The target is the flagellar protein FliO/FliZ from Neptunomonas.

Target sequence: MTWFVLVVIVMAGLGYWNWQKTQDQLQVLRNSSFNITADLKGEPRLVIDSTQRQLALVSPQGYRIIPMSAIVHSEMEFDRGVQIDKNFRIELQLIMSERSAGPVVYENETLARAALEKLHSALR

Starting nanobody sequence, numbered sequentially: EVKLVESGGGLVQPGGSLRLSCAASGSISILAVMGWYRQTPGKQRDLVADILVNGRTGYGDSVKGRFTISRDNTKNTVYLQMNSLKPEDTAVYYCYGWDGQFNLYWGQGTQVTVSS

Co-folded model of the target and the binder:
Amino acid sequence: MTWFVLVVIVMAGLGYWNWQKTQDQLQVLRNSSFNITADLKGEPRLVIDSTQRQLALVSPQGYRIIPMSAIVHSEMEFDRGVQIDKNFRIELQLIMSERSAGPVVYENETLARAALEKLHSALR
Amino acid sequence: EVKLVESGGGLVQPGGSLRLSCAASGSISILAVMGWYRQTPGKQRDLVADILVNGRTGYGDSVKGRFTISRDNTKNTVYLQMNSLKPEDTAVYYCYGWDGQFNLYWGQGTQVTVSS
């Protein structure tokens, strides 16, 4: 019991620290010329600037700006589970890149699908 | 170390034309995306046009049909032909490039003024 409570407290502290670092990076992004017009959430955090037609992936370590025109394809993926599917994520295929930009992970299919719909709308 | 050098801006009457050029120099092979943004004082930058390494182009709604973007991959240079210019096209035009990975590069900006 006491050991388990200590582990939970440590994990919560690490989670808060990562959340705070992501908020710091979002503020750095806001101080740049990037204007967040849509927050698609996710991890890393996916944000949209429809005016400049850019998107950004924001993590505790920094942010990455990607021109919308560089995105060749975007889709939701997931892993099959025993009773439920899991690890819902959005993958972004970029021009001239062997690796996708992502994954952007969501807690469930509903959130991932909603984010994908918003993403497709912003891309067109 | 990539540097983007713009040229071709200036003053022109409504209905006139200008051609902007932007050359990328430095130790880079090719930029995956090149293009232009423009910024009017007190407003955010707008995408004017961009062109991918494969030749695919995109235009902002307000310039579609009037502006034409092209690139010469052997010179790492992008061109913007601006026709039928209107006073609302007055802005600082910034060249940009994206390397296909993590880096966006910006030019110094060139003033375009459309005025009688």

All structures and binding outcomes described here were predicted by computation, and none was measured in an experiment.

## Mutant 1: positions 52 and 101

Two replacements were made in the starting binder, the first baseline: Leu52 to Thr in CDR2 and Gln101 to Arg in CDR3. The mutant ranked far worse. Leu52 had rested against the target's Ser69 and Ile95, and the backbone of Gln101 had hydrogen-bonded to the target's Arg64, but the mutant could not be placed reliably. Lost nonpolar surface or repulsion between the arginines might have been responsible.

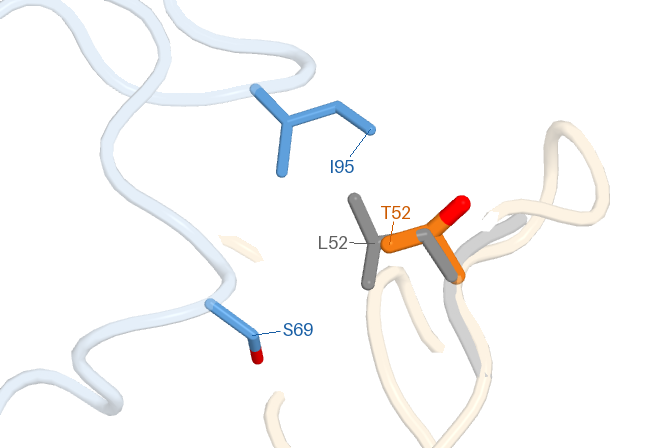
Leu52 to Thr, overlaid on the baseline pose, with the old side chain gray, the new one orange, and target Ser69 and Ile95 blue. Dashes in these pictures mark polar contacts in a single prediction; a bond that most other predictions lack is treated as absent in the text.

## Mutant 2: position 100

Changing Gly100 to Gln in CDR3 left the ranking about the same, so the baseline stood. Glycine had grazed the target's Arg64, whereas glutamine lay against its Met96. The binder's Val33 gained contact with target Ala70, and its Phe102 with target Ile66 and Leu94. However, Trp98 lost target Leu94 and Gln101 lost its hydrogen bond, so gains and losses may have cancelled.

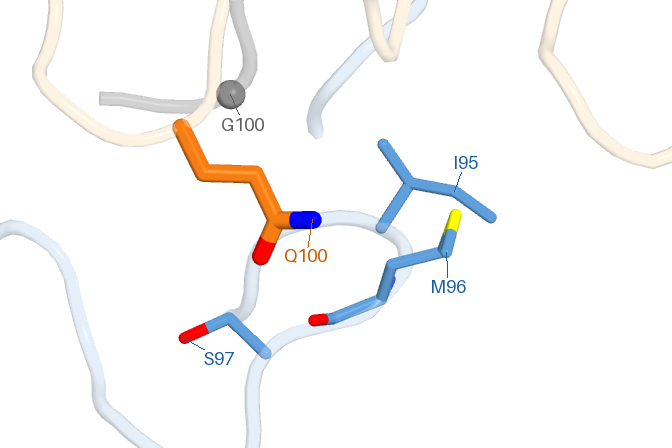
Gly100 to Gln, beside target Ile95, Met96 and Ser97.

## Mutant 3: positions 50 and 98

Asp50 to Gln in CDR2, together with Trp98 to Val in CDR3, was predicted to impair binding severely. Asp50 had hydrogen-bonded to the target's Ser69, while Trp98 had covered the target's Ile66, Pro67, Ala70 and Leu94. No dependable complex emerged. Valine was probably too small to span that nonpolar patch, although either replacement could have caused the loss.

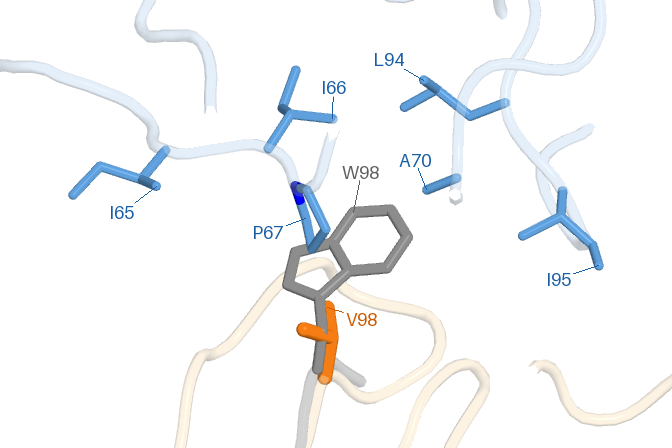
Trp98 to Val, overlaid on the baseline pose near target Ile66, Pro67, Ala70 and Leu94.

## Mutant 4: positions 100 and 104

With Gly100 to Ser and Leu104 to Asp, both in CDR3, the nanobody was expected to be a much weaker binder. Gly100 had only brushed the target's Arg64, but Leu104 had packed against the target's Ile65. The mutant's position was uncertain. Putting a charge beside isoleucine was a plausible cost, though the serine was not tested separately.

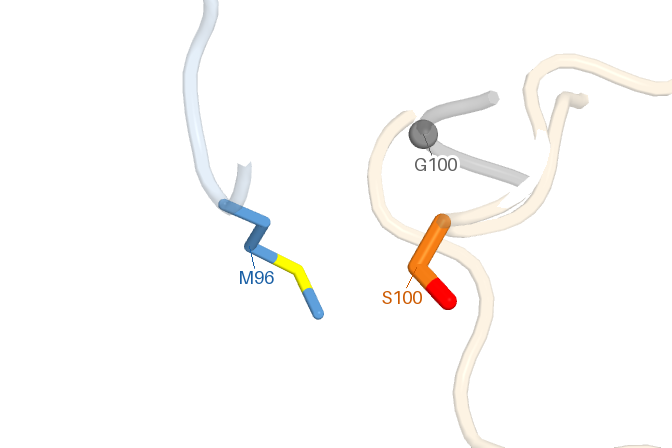
Gly100 to Ser, overlaid on the baseline pose near target Met96.

## Mutant 5: position 50

The single replacement Asp50 to Asn ranked far worse. The baseline's hydrogen bond to target Ser69 could no longer be assessed, because no reliable binding arrangement was found. Asparagine is nearly the same size as aspartate but neutral, which suggested that the charged carboxylate mattered.

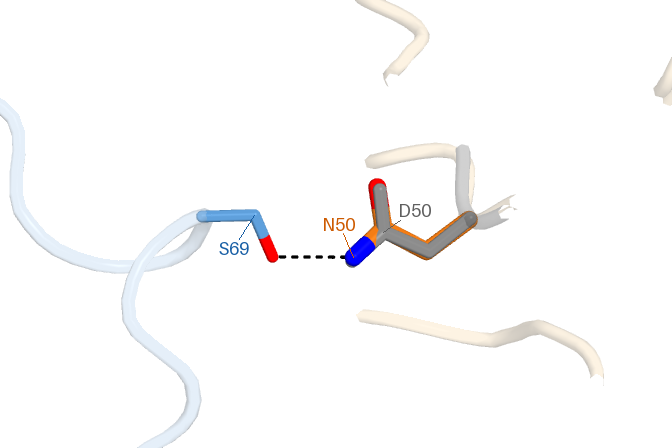
Asp50 to Asn, with target Ser69.

## Mutant 6: positions 52 and 98

Combining Leu52 to Ser with Trp98 to Leu gave a design far inferior by the score. The original side chains had met target Ser69 and Ile95 and the patch around target Pro67, respectively, and the smaller pair yielded no convincing complex. Reduced nonpolar coverage was a likely cause, but it could not be assigned to one position.

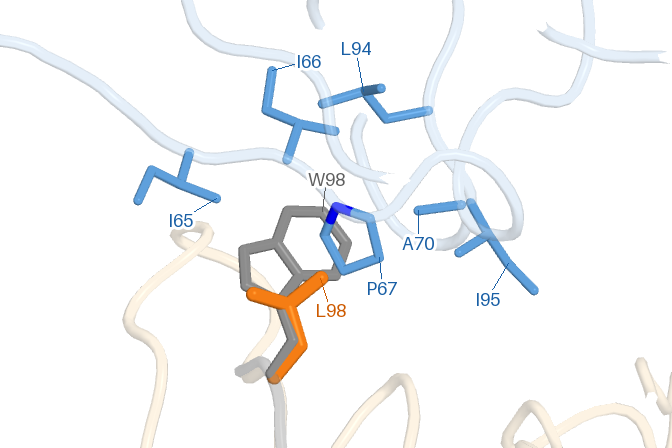
Trp98 to Leu, overlaid on the baseline pose near target Ile66, Pro67, Ala70 and Leu94.

## Mutant 7: position 52

Leu52 to Val was predicted to improve binding, and this mutant became the baseline. Valine kept leucine's contacts with target Ser69 and Ile95. In the binder's CDR1, Ile30 now reached target Met96 and Val33 reached target Ala70. A shorter side chain that remained hydrophobic may have let the neighbouring loop settle closer.

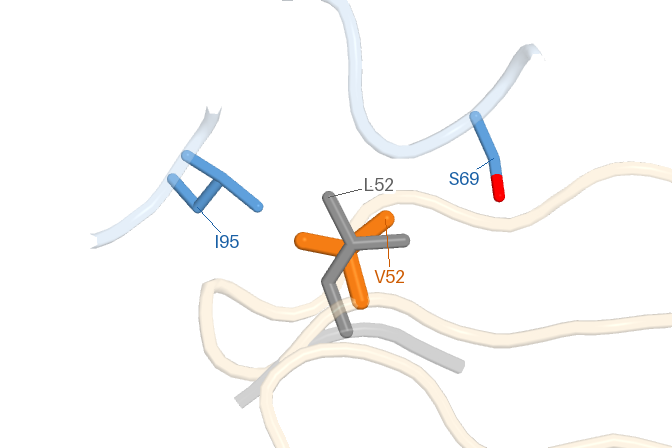
Leu52 to Val, with target Ser69 and Ile95.

## Mutant 8: position 50

Asp50 to Glu ranked far below the new baseline. Glutamate retained both the charge and the hydrogen bond to target Ser69, and also pressed against that residue. The contacts alone did not explain the decline, although the extra methylene group may have fitted poorly.

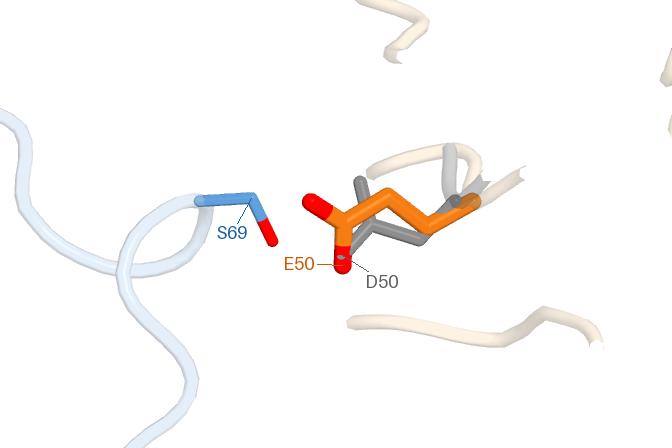
Asp50 to Glu, with target Ser69.

## Mutant 9: positions 100 and 102

The CDR3 pair Gly100 to Met and Phe102 to His was expected to make a far weaker binder. In this baseline, Gly100 lightly touched target Ile95 and Ser97, and Phe102 lay against target Arg64. The mutant had no well-defined placement. Methionine might have crowded the loop, or histidine might have been a poorer partner for arginine.

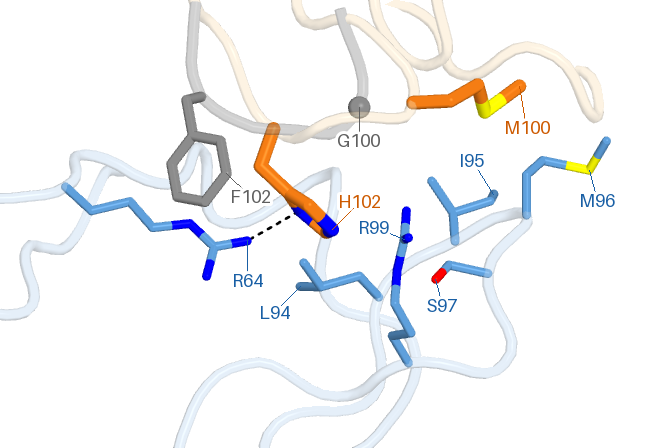
Gly100 to Met and Phe102 to His, near target Arg64, Leu94, Ile95, Met96 and Ser97.

## Mutant 10: position 50

Asp50 to Thr was inferior by the score. Threonine still hydrogen-bonded to target Ser69, so that bond was evidently not enough. The decline was less severe than with asparagine or glutamate, and together the three suggested a preference for aspartate's combination of charge and short reach.

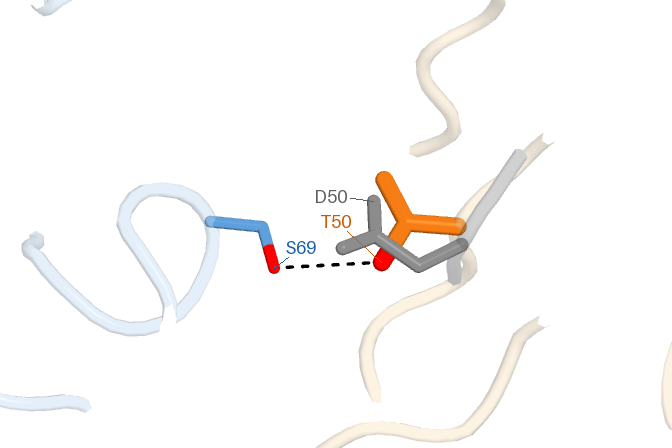
Asp50 to Thr, with target Ser69.

## Mutant 11: position 33

In CDR1, Val33 to Gln was predicted to impair binding greatly. Valine had sat against target Ala70, whereas the mutant could not be positioned with confidence. A longer, polar side chain was probably ill suited to close packing against alanine's methyl group.

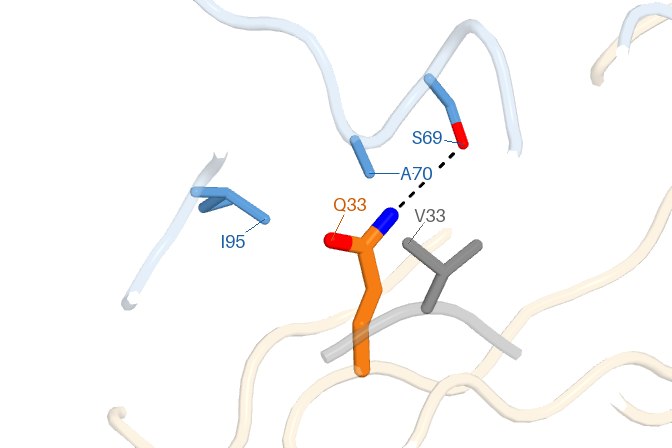
Val33 to Gln, with target Ser69, Ala70 and Ile95.

## Mutant 12: position 59

Tyr59 to Trp in CDR2 ranked better and joined Val52 in the baseline. Tyrosine had made no consistent contact with the target, and tryptophan only skimmed the target's Arg53. A larger aromatic ring can interact favorably with arginine, but so faint a contact left the gain largely unexplained.

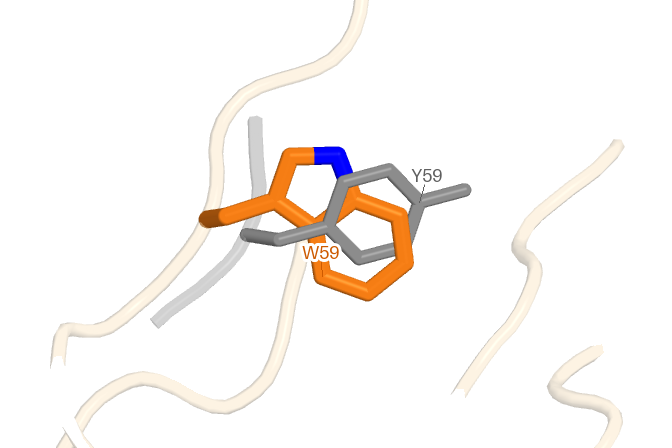
Tyr59 to Trp, with no target residue near enough to be drawn.

## Mutant 13: position 54

Asn54 to Phe in CDR2 was comparable by the score and was not kept. Asparagine had scarcely reached target Ile95, while phenylalanine lay against both Ile95 and Met96. Elsewhere, the binder's Gln44 lost its hydrogen bond to target Asn35, perhaps offsetting the added hydrophobic contact.

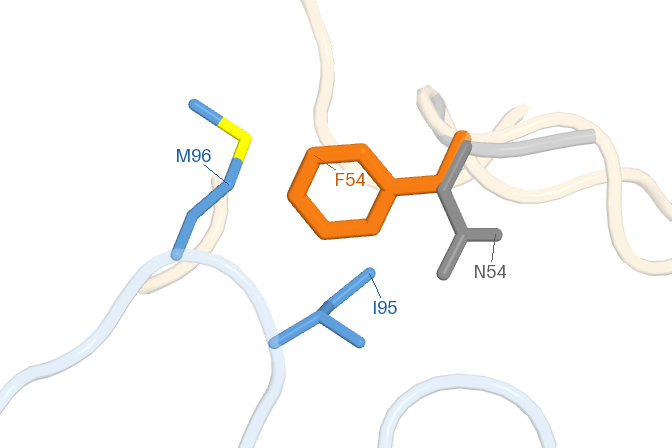
Asn54 to Phe, with target Ile95 and Met96.

## Mutant 14: positions 30 and 32

Ile30 to Leu and Ala32 to Gly, both in CDR1, left predicted binding essentially unchanged, and the baseline stood. Both original residues had packed against target Met96. Their replacements only brushed it, with Gly32 also grazing target Ile95. Close packing from these two positions therefore appeared dispensable.

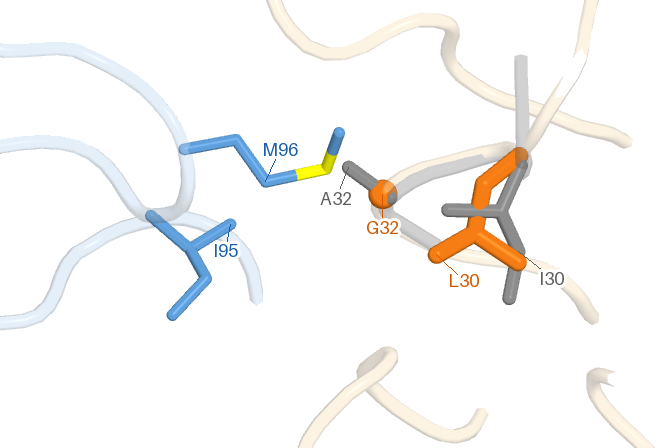
Ile30 to Leu and Ala32 to Gly, with target Ile95 and Met96.

## Mutant 15: positions 57 and 96

Thr57 to Pro in CDR2, combined with Tyr96 to Asn in CDR3, was expected to give a stronger binder, and both were carried forward. Position 57 had no stable target contact before or after, and position 96 gave up a marginal one with target Pro67. The binder's Val33 now met Pro67, while its Tyr37 lost a hydrogen bond to the backbone of target Gln52. The benefit was presumably indirect: proline may have stiffened CDR2, or removing the tyrosine ring may have made room for Val33. Neither replacement was tested alone.

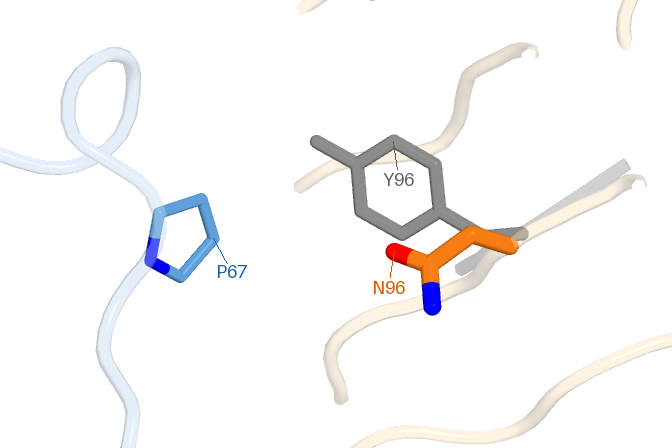
Tyr96 to Asn, with target Pro67.

## Mutant 16: positions 50 and 56

The CDR2 replacements Asp50 to Arg and Arg56 to Leu ranked far worse. Both original residues had hydrogen-bonded to target Ser69, Arg56 to its backbone, and the mutant gave no trustworthy complex. Reversing the charge at the sensitive position 50 might have sufficed, but leucine's side chain also cannot donate a hydrogen bond.

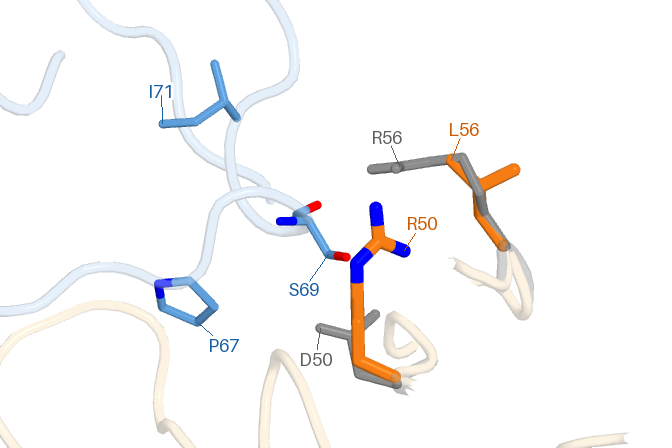
Asp50 to Arg and Arg56 to Leu, overlaid on the baseline pose near target Pro67, Ser69 and Ile71.

## The resulting design

The best design was mutant 15, carrying Leu52 to Val, Thr57 to Pro, Tyr59 to Trp and Tyr96 to Asn. It ranked far better than the starting nanobody, and its interface was predicted with confidence.

Final sequence: EVKLVESGGGLVQPGGSLRLSCAASGSISILAVMGWYRQTPGKQRDLVADIVVNGRPGWGDSVKGRFTISRDNTKNTVYLQMNSLKPEDTAVYYCNGWDGQFNLYWGQGTQVTVSS

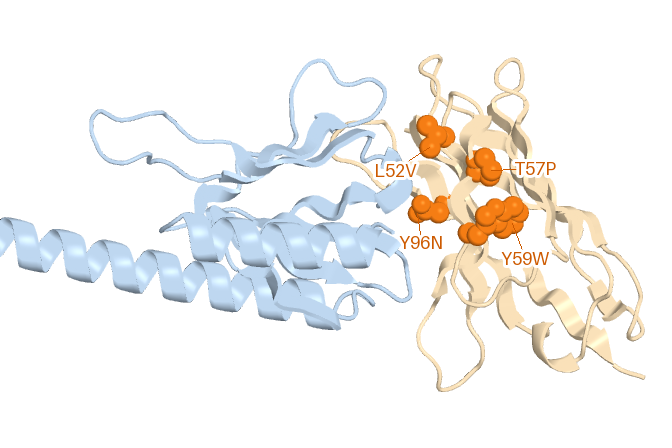
The whole final complex, with the target pale blue, the binder pale orange and side chains differing from the start as orange spheres.

The predictions favored a binder that combined precise hydrogen bonding at target Ser69 with nonpolar packing around it. Asp50 and Arg56 supplied the bonds. Compact hydrophobic side chains suited binder position 52, against target Ser69 and Ile95, and position 33, against target Pro67 and Ala70. Tryptophan at 59 and the Pro57 and Asn96 pair were also favored, despite little direct contact.

In CDR3, the favored design kept large hydrophobic residues: Trp98 on target Pro67, Ala70 and Leu94, Phe102 on target Arg64, and Leu104 on target Ile65. Their importance was inferred only from double mutants. The binder's Ile30, Ala32 and Val53 surrounded target Met96, where adding or loosening contacts made little difference in mutants 13 and 14. Framework residues Tyr37 and Gln44 through Leu47, never varied, added hydrogen bonds and packing at target Asn35 and Thr51 through Gln54.

The predictions argued against replacing Asp50, even conservatively, and against a long polar residue at position 33. Less certainly, they also disfavored shrinking Trp98, making position 52 polar or placing a negative charge at position 104.